# Substitutions in a minibinder against ribosomal protein uL23

The target was uL23, a protein of the large ribosomal subunit of Symbiobacterium thermophilum.

Target sequence: MEARDIILKPLITEKSVAKMSEGKYAFKVRLDANKTQIKQAIEEIFGVTVVRVNTMRVRGKLRRQGKYIGRRSDWKKAIVQLKEGDSIKVFEGL

The starting design was a minibinder of 87 residues: GERFDNFTLLEAEGEVLAENSDGTVRYRMTLILRDKSGRVDPWNVIVTAARGKSVRSIARSIVEMLEIDPEFGPEDEVEMDFDVPDD

Modelled complex:
Amino acid sequence: MEARDIILKPLITEKSVAKMSEGKYAFKVRLDANKTQIKQAIEEIFGVTVVRVNTMRVRGKLRRQGKYIGRRSDWKKAIVQLKEGDSIKVFEGL
Amino acid sequence: GERFDNFTLLEAEGEVLAENSDGTVRYRMTLILRDKSGRVDPWNVIVTAARGKSVRSIARSIVEMLEIDPEFGPEDEVEMDFDVPDD
Repeated sequence: MEARDIILKPLITEKSVAKMSEGKYAFKVRLDANKTQIKQAIEEIFGVTVVRVNTMRVRGKLRRQGKYIGRRSDWKKAIVQLKEGDSIKVFEGL
Repeated sequence: GERFDNFTLLEAEGEVLAENSDGTVRYRMTLILRDKSGRVDPWNVIVTAARGKSVRSIARSIVEMLEIDPEFGPEDEVEMDFDVPDD
């Protein structure tokens, strides 16, 4: 599984931007990715050292769409902690 | 209780559900949180974390995960995996 297939997009919110000063970065990731895969992918994509990965799997909510009732897809987010001195420049200028 | 941006952590307790062969432990964590409106609810979260981590350390990590995306409520179904919680 390629690193770009594991890390789907950065999660940019007021809270996630505030956490960047602590070296913490939030991403939406593939549901089937484990912590080791996420660490390796971030390190490969951004050239940084990751010291910790925490993940949260969220069960998709039921919603009505016209006459159909369906469950949204499950999704996973990850918060990575970078080694002191490392940063991810894709968030620069936020 | 300990204050965070969107919550005040009033109580935390954990029940061990399983001990895994890789050195992690699966917990049922129950947190009593007060939100910004003053509403107090029990939150139940299934967490996998390293063996030997304190209940308070795990609870802090849970609240941190919840605050990054505050659209969740106590009835949402979430499961968390922590690599290494803070002390």

The site centered on a target strand running from R52 to V58, with K24, A26, W75, K77 and I79 on other strands nearby. Helices contributed K15, S16, K19, E22 and K35, and loops added L11, T13, R59 and K61. All structures and binding effects described here were computed, and none was observed in an experiment.

A script chose each substitution and applied it to the incumbent, the best design up to that point. Substituted positions always belong to the binder.

## Strand 4 and the loop leading into it

The first variant carried D to E at position 81, in strand 4, where the aspartate lay against target K35 and shared a backbone hydrogen bond with target T55. Predicted target engagement was comparable to that of the starting design, which remained the incumbent. The glutamate could not be placed reliably, so its contacts were unknown. Keeping the negative charge may have made the extra methylene acceptable.

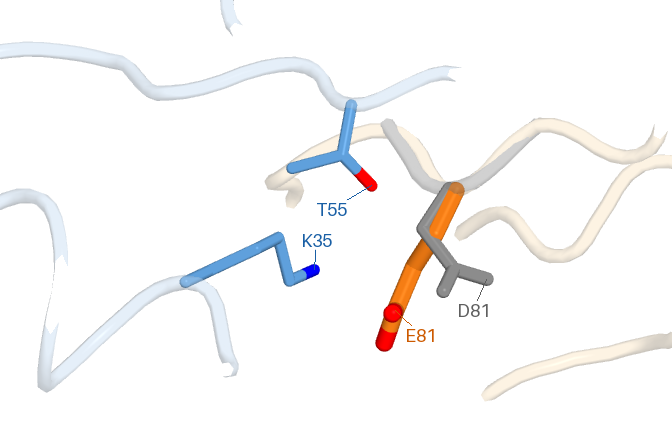
D to E at position 81, with the old side chain in gray, the new one in orange, and target K35 and T55 in blue. These views use one predicted model apiece and draw its polar contacts as dashes; the description keeps to bonds found in a majority of the models.

F to L at position 82 replaced a strand 4 phenylalanine that rested on target N54 and made a backbone hydrogen bond to target K35. The substitution was a large predicted gain for binding, and this variant became the incumbent. Leucine kept the N54 contact without the hydrogen bond. Elsewhere, binder I68 reached target S16 and binder E64 was no longer close to the like charge of target E22, although binder M65 lost its packing with target K77 and binder D83 its backbone bond with target V53. A smaller nonpolar side chain may have let the whole binder settle more favorably.

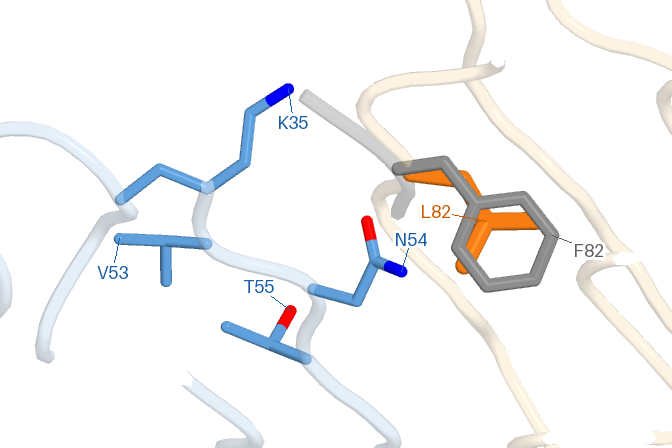
F to L at position 82, shown with target K35, V53, N54 and T55.

F to V at position 72 altered the loop between helix 1 and strand 4, where the incumbent's ring touched target M56 and V58. With this substitution applied, modelled binding was enhanced, and V72 was carried forward alongside L82 in the new incumbent. Valine contacted target W75 instead. Binder D69 gained a salt bridge with target K77 and binder E64 packed against target K24, while binder V78 lost contact with target V58. The compact side chain plausibly suited this nonpolar patch while giving the loop room to adjust.

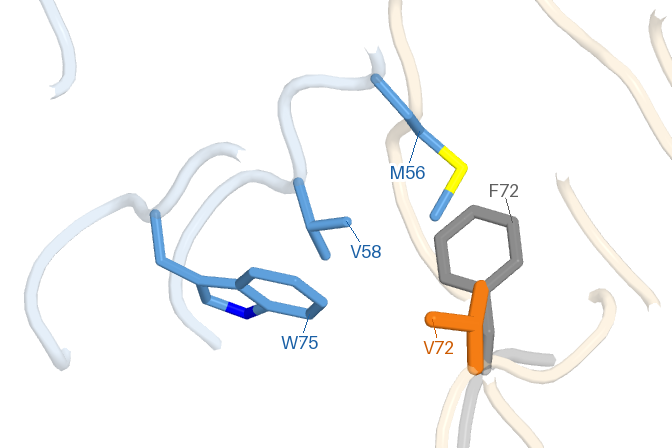
F to V at position 72, shown with target M56, V58 and W75.

## Helix 1

I to M at position 68 changed a helix 1 residue that sat against target S16, K19 and I79. Computed engagement was comparable to the incumbent's, so the substitution was not kept. Methionine touched the same residues and added a backbone hydrogen bond to target K77. Binder D69 gained contact with target M56, and binder E64 lost its packing with target K24. A flexible nonpolar chain of similar size apparently filled the space about as well.

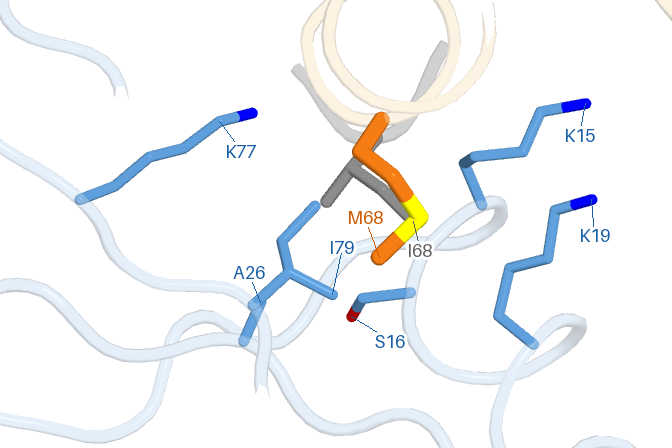
I to M at position 68, among target K15, S16, K19, A26, K77 and I79.

E to W at position 64 removed a helix 1 glutamate that both leaned on target K24 and formed a salt bridge with it. This was a predicted loss for binding, and the glutamate stayed. Tryptophan only grazed the lysine. The likely cost was giving up a complementary charge for a bulky ring that found little to rest on.

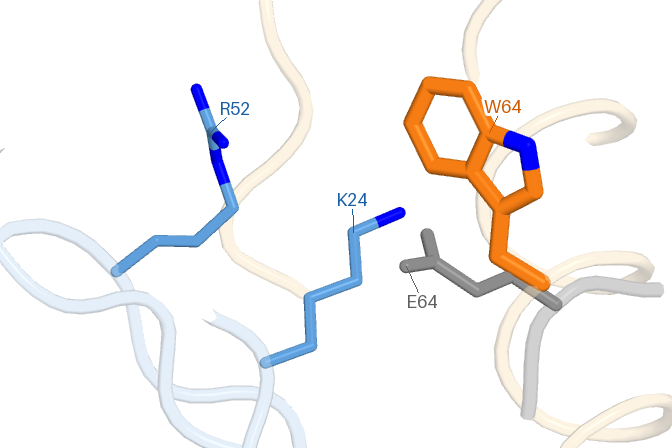
E to W at position 64, shown with target K24 and R52.

## The loops and the main contact face

D to Y at position 76 replaced a loop aspartate that formed a salt bridge with target K61. With tyrosine in place, binding was expected to be maintained, and the incumbent stood. The ring lay against target V58 and K61. New packing may have offset the lost charge pair, or the pair may have contributed little in the first place.

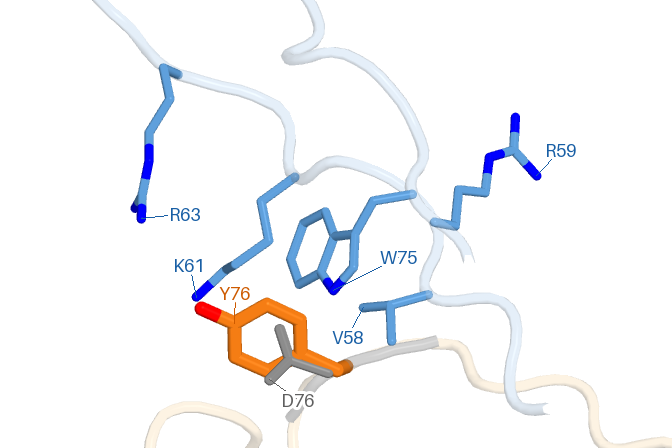
D to Y at position 76, shown with target V58, R59, K61, R63 and W75.

E to R at position 77 reversed the charge of a loop residue that touched target R59 and was hydrogen-bonded to it backbone to backbone. Predicted engagement was about level with the incumbent's, and the variant was set aside. Arginine kept both contacts despite bringing a positive charge close to R59. This suggested that the useful interaction ran through the main chain, which either residue could supply.

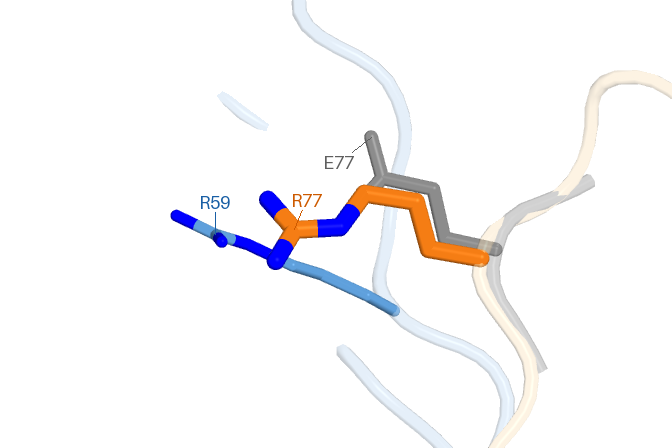
E to R at position 77, beside target R59.

D to A at position 5 trimmed a loop residue near the binder's N terminus that formed a salt bridge with target K19 in the incumbent. The substitution was computed to be binding-neutral and was not retained. Alanine had no persistent contact with the target. Salt bridges exposed to water often yield little net energy, which could explain why this one was dispensable.

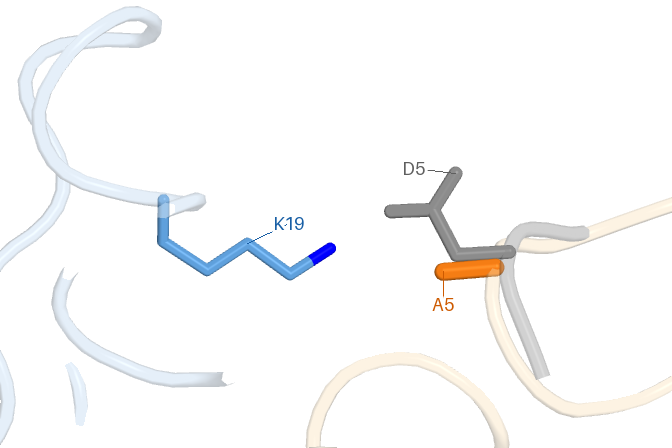
D to A at position 5, shown with target K19.

E to V at position 79 fell in strand 4, where the glutamate's backbone paired with that of target R57. With valine there, modelled binding was maintained, leaving the incumbent unchanged. The backbone bond persisted, and binder D76 picked up a contact with target V58. Valine generally favors strands, but an already paired strand may have had little to gain from it.

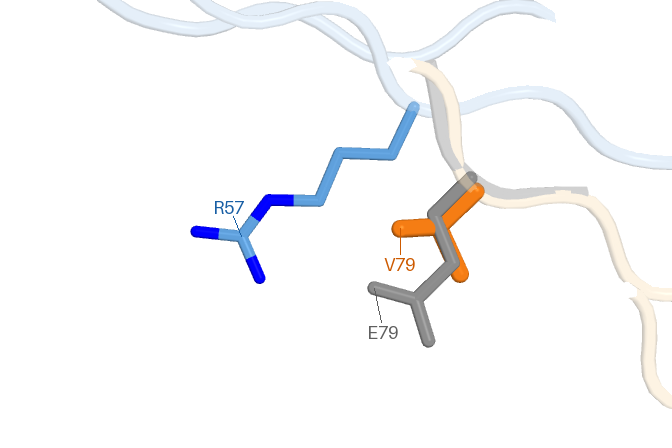
E to V at position 79, beside target R57.

I to F at position 68 put an aromatic ring where the helix 1 isoleucine met target S16, K19 and I79. Predicted engagement was comparable to the incumbent's, and isoleucine was retained. Phenylalanine kept those contacts, extended to target K15 and K24, and made a backbone hydrogen bond to target K77. Meanwhile, binder E64 lost both its packing and its salt bridge with target K24. The wider reach of the ring may have been cancelled by the cost to its neighbor.

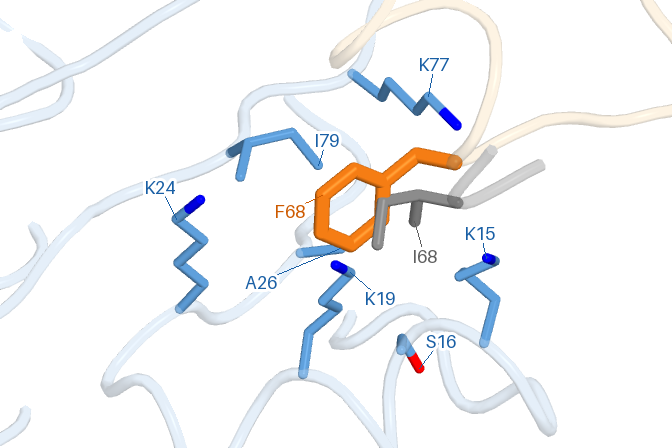
I to F at position 68, among target K15, S16, K19, K24, A26, K77 and I79.

L to Q at position 82 introduced a polar amide where the strand 4 leucine rested on target N54. The substitution was a large predicted loss for binding, and leucine stayed. Glutamine still touched N54 and made a backbone hydrogen bond to target K35. Binder N6 also gained a hydrogen bond to target K15, and binder D83 a backbone bond with target V53. These added contacts did not explain the loss. One possibility was that the position was partly buried, making an amide costly to strip of water.

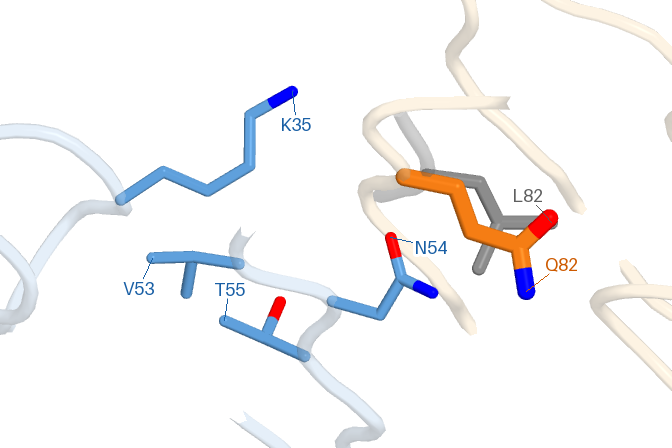
L to Q at position 82, shown with target K35, V53, N54 and T55.

## Strands 3 and 1 and the N-terminal loop

V to F at position 45 enlarged a strand 3 residue that had no stable contact with the target. With this substitution applied, binding was predicted to be maintained, and the incumbent was kept. Phenylalanine likewise made no lasting contact. Binder V72 gained packing with target M56, while binder E64 lost its packing with target K24 and binder D69 lost its packing and salt bridge with target K77. These indirect shifts apparently had little net effect.

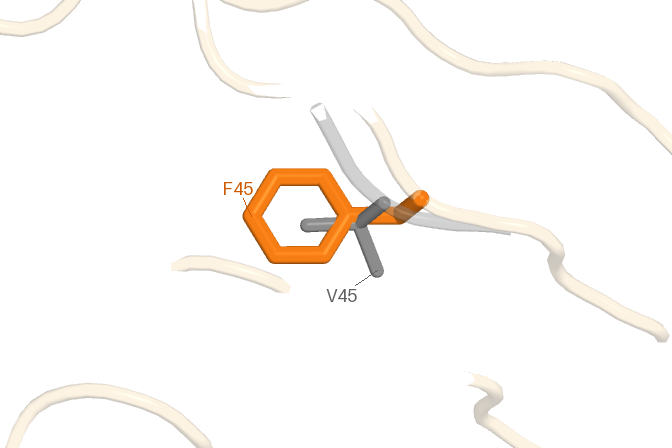
V to F at position 45, with no target residue near enough to be drawn.

A to R at position 18 placed a long, charged side chain in strand 1, where alanine had no regular target partner. The change was binding-neutral in the prediction and was not carried forward. Arginine found no partner either, and binder E64 lost its packing with target K24. The position was probably too remote for its charge to matter.

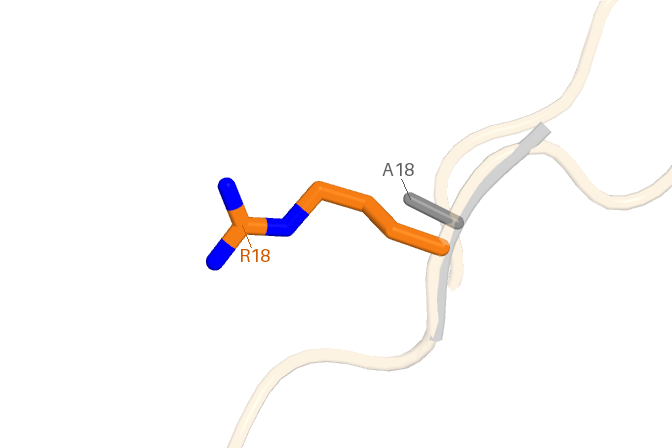
A to R at position 18, with no target residue within drawing distance.

N to Y at position 6 replaced a loop asparagine that just brushed target K15. Computed engagement was similar to the incumbent's, so asparagine remained. Tyrosine made fuller contact with K15, but resting a ring on a mobile lysine at the rim of the site probably offered little.

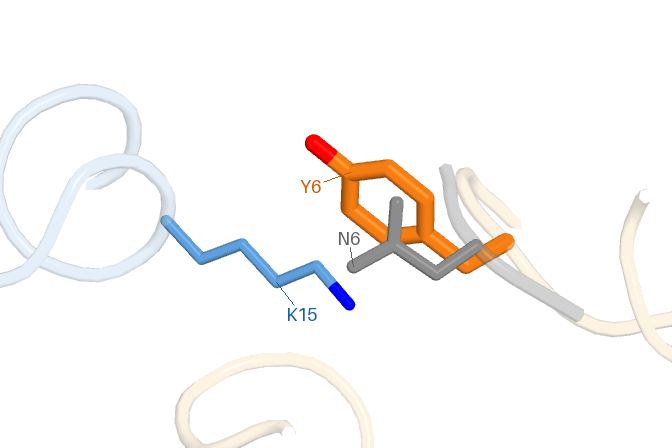
N to Y at position 6, beside target K15.

## Along strand 4 and the connecting loop

L to S at position 82 put a small polar residue in place of the leucine that contacted target N54. With serine there, predicted binding was sharply reduced, and the variant was dropped. Serine made a backbone hydrogen bond to target K35 but no longer packed against N54. New contacts of binder M65 with target K77 and binder L66 with target M56 did not compensate. Taken with the phenylalanine and glutamine results, this suggested a need for a side chain that was both nonpolar and moderate in size.

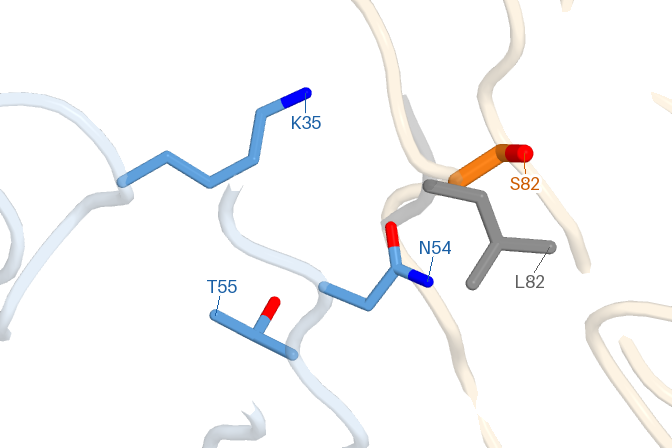
L to S at position 82, shown with target K35, N54 and T55.

E to Y at position 79 changed the strand 4 glutamate whose backbone bonded to that of target R57. Modelled engagement was comparable to the incumbent's, and the substitution was not adopted. Tyrosine preserved the bond and also lay against R57. As with valine, the strand pairing seemed to matter more than the side chain attached to it.

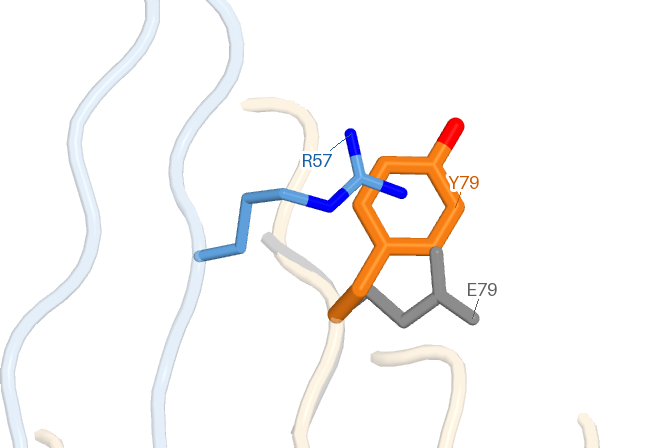
E to Y at position 79, beside target R57.

D to F at position 81 removed an aspartate that, in the incumbent, touched target K35, formed a salt bridge with it, and paired through its backbone with target T55. This was a large computed loss for binding, and aspartate was retained. Phenylalanine kept only the backbone bond, and binder E64 lost its packing with target K24. Since glutamate had been tolerated in the starting design, the missing negative charge beside K35 was the likeliest cause, although the ring's bulk could have contributed.

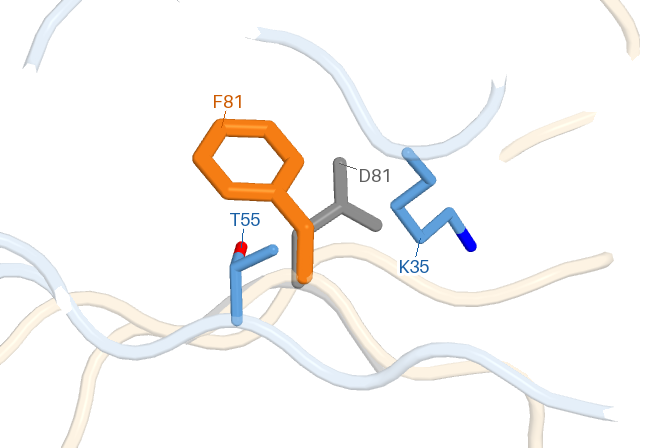
D to F at position 81, shown with target K35 and T55.

D to S at position 76 shortened and neutralized the loop residue that paired with the charge of target K61. With this substitution applied, binding was expected to hold steady, and the incumbent stayed. Serine scarcely reached K61. Because no new packing replaced the salt bridge here, that bridge appeared to be worth little, which also fitted the tyrosine result.

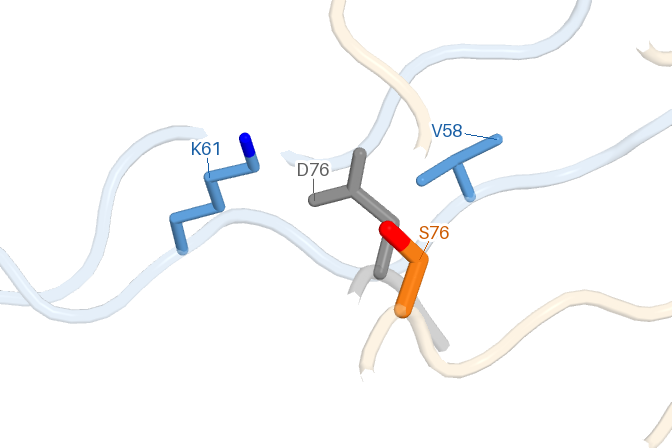
D to S at position 76, shown with target V58 and K61.

P to N at position 70 replaced a proline in the loop just after helix 1 that had no sustained target contact. The substitution was a predicted gain for binding, and the variant became the incumbent. Asparagine made no sustained contact either, but the helix gained some: binder E64 formed a salt bridge with target K19, binder L66 met target M56, and binder I68 met target K15. Releasing proline's backbone constraint may have allowed the helix to seat more closely.

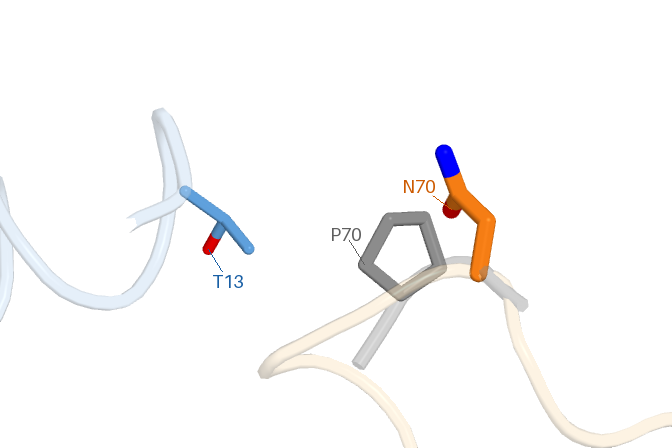
P to N at position 70, shown with target T13.

## The interface as a whole

The best design overall combined F to L at position 82, F to V at position 72 and P to N at position 70. Its predicted binding was far better than that of the starting design, and its interface was modelled with confidence.

Final sequence: GERFDNFTLLEAEGEVLAENSDGTVRYRMTLILRDKSGRVDPWNVIVTAARGKSVRSIARSIVEMLEIDNEVGPEDEVEMDLDVPDD

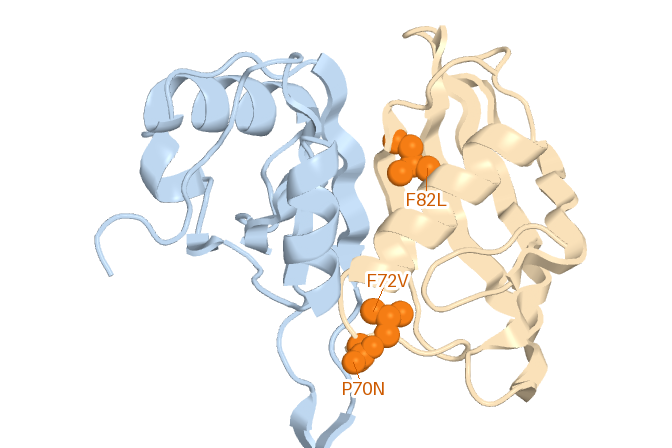
The final complex, with the target in pale blue, the binder in pale orange, and the side chains that differ from the start as orange spheres.

The predictions favored a binder that paired with the target's strand and covered the adjoining surface with a helix. In the final model, binder E77, E79, D81 and D83 made backbone hydrogen bonds with target R59, R57, T55 and V53, respectively. Binder M65, L66, V72, V78 and M80 gathered around target M56, while binder M65 and I68 covered target K77 and I79. Positions 65, 66, 78, 80 and 83 were never varied, so their roles rested on modelled contacts alone.

The clearest predicted preferences were for a medium-sized aliphatic residue, leucine, at position 82 and an acidic residue at position 81, facing target K35. The predictions also favored glutamate over tryptophan at position 64, near target K19 and K24, along with compact valine at 72 and asparagine over proline at 70. Position 68 accepted each nonpolar side chain tried. Substitutions at 5, 6, 18, 45, 76, 77 and 79 made little difference, even when they added contacts or removed a salt bridge. The choices to avoid, by these predictions, were polar side chains at 82 and the bulky aromatic ones examined at 64, 72, 81 and 82.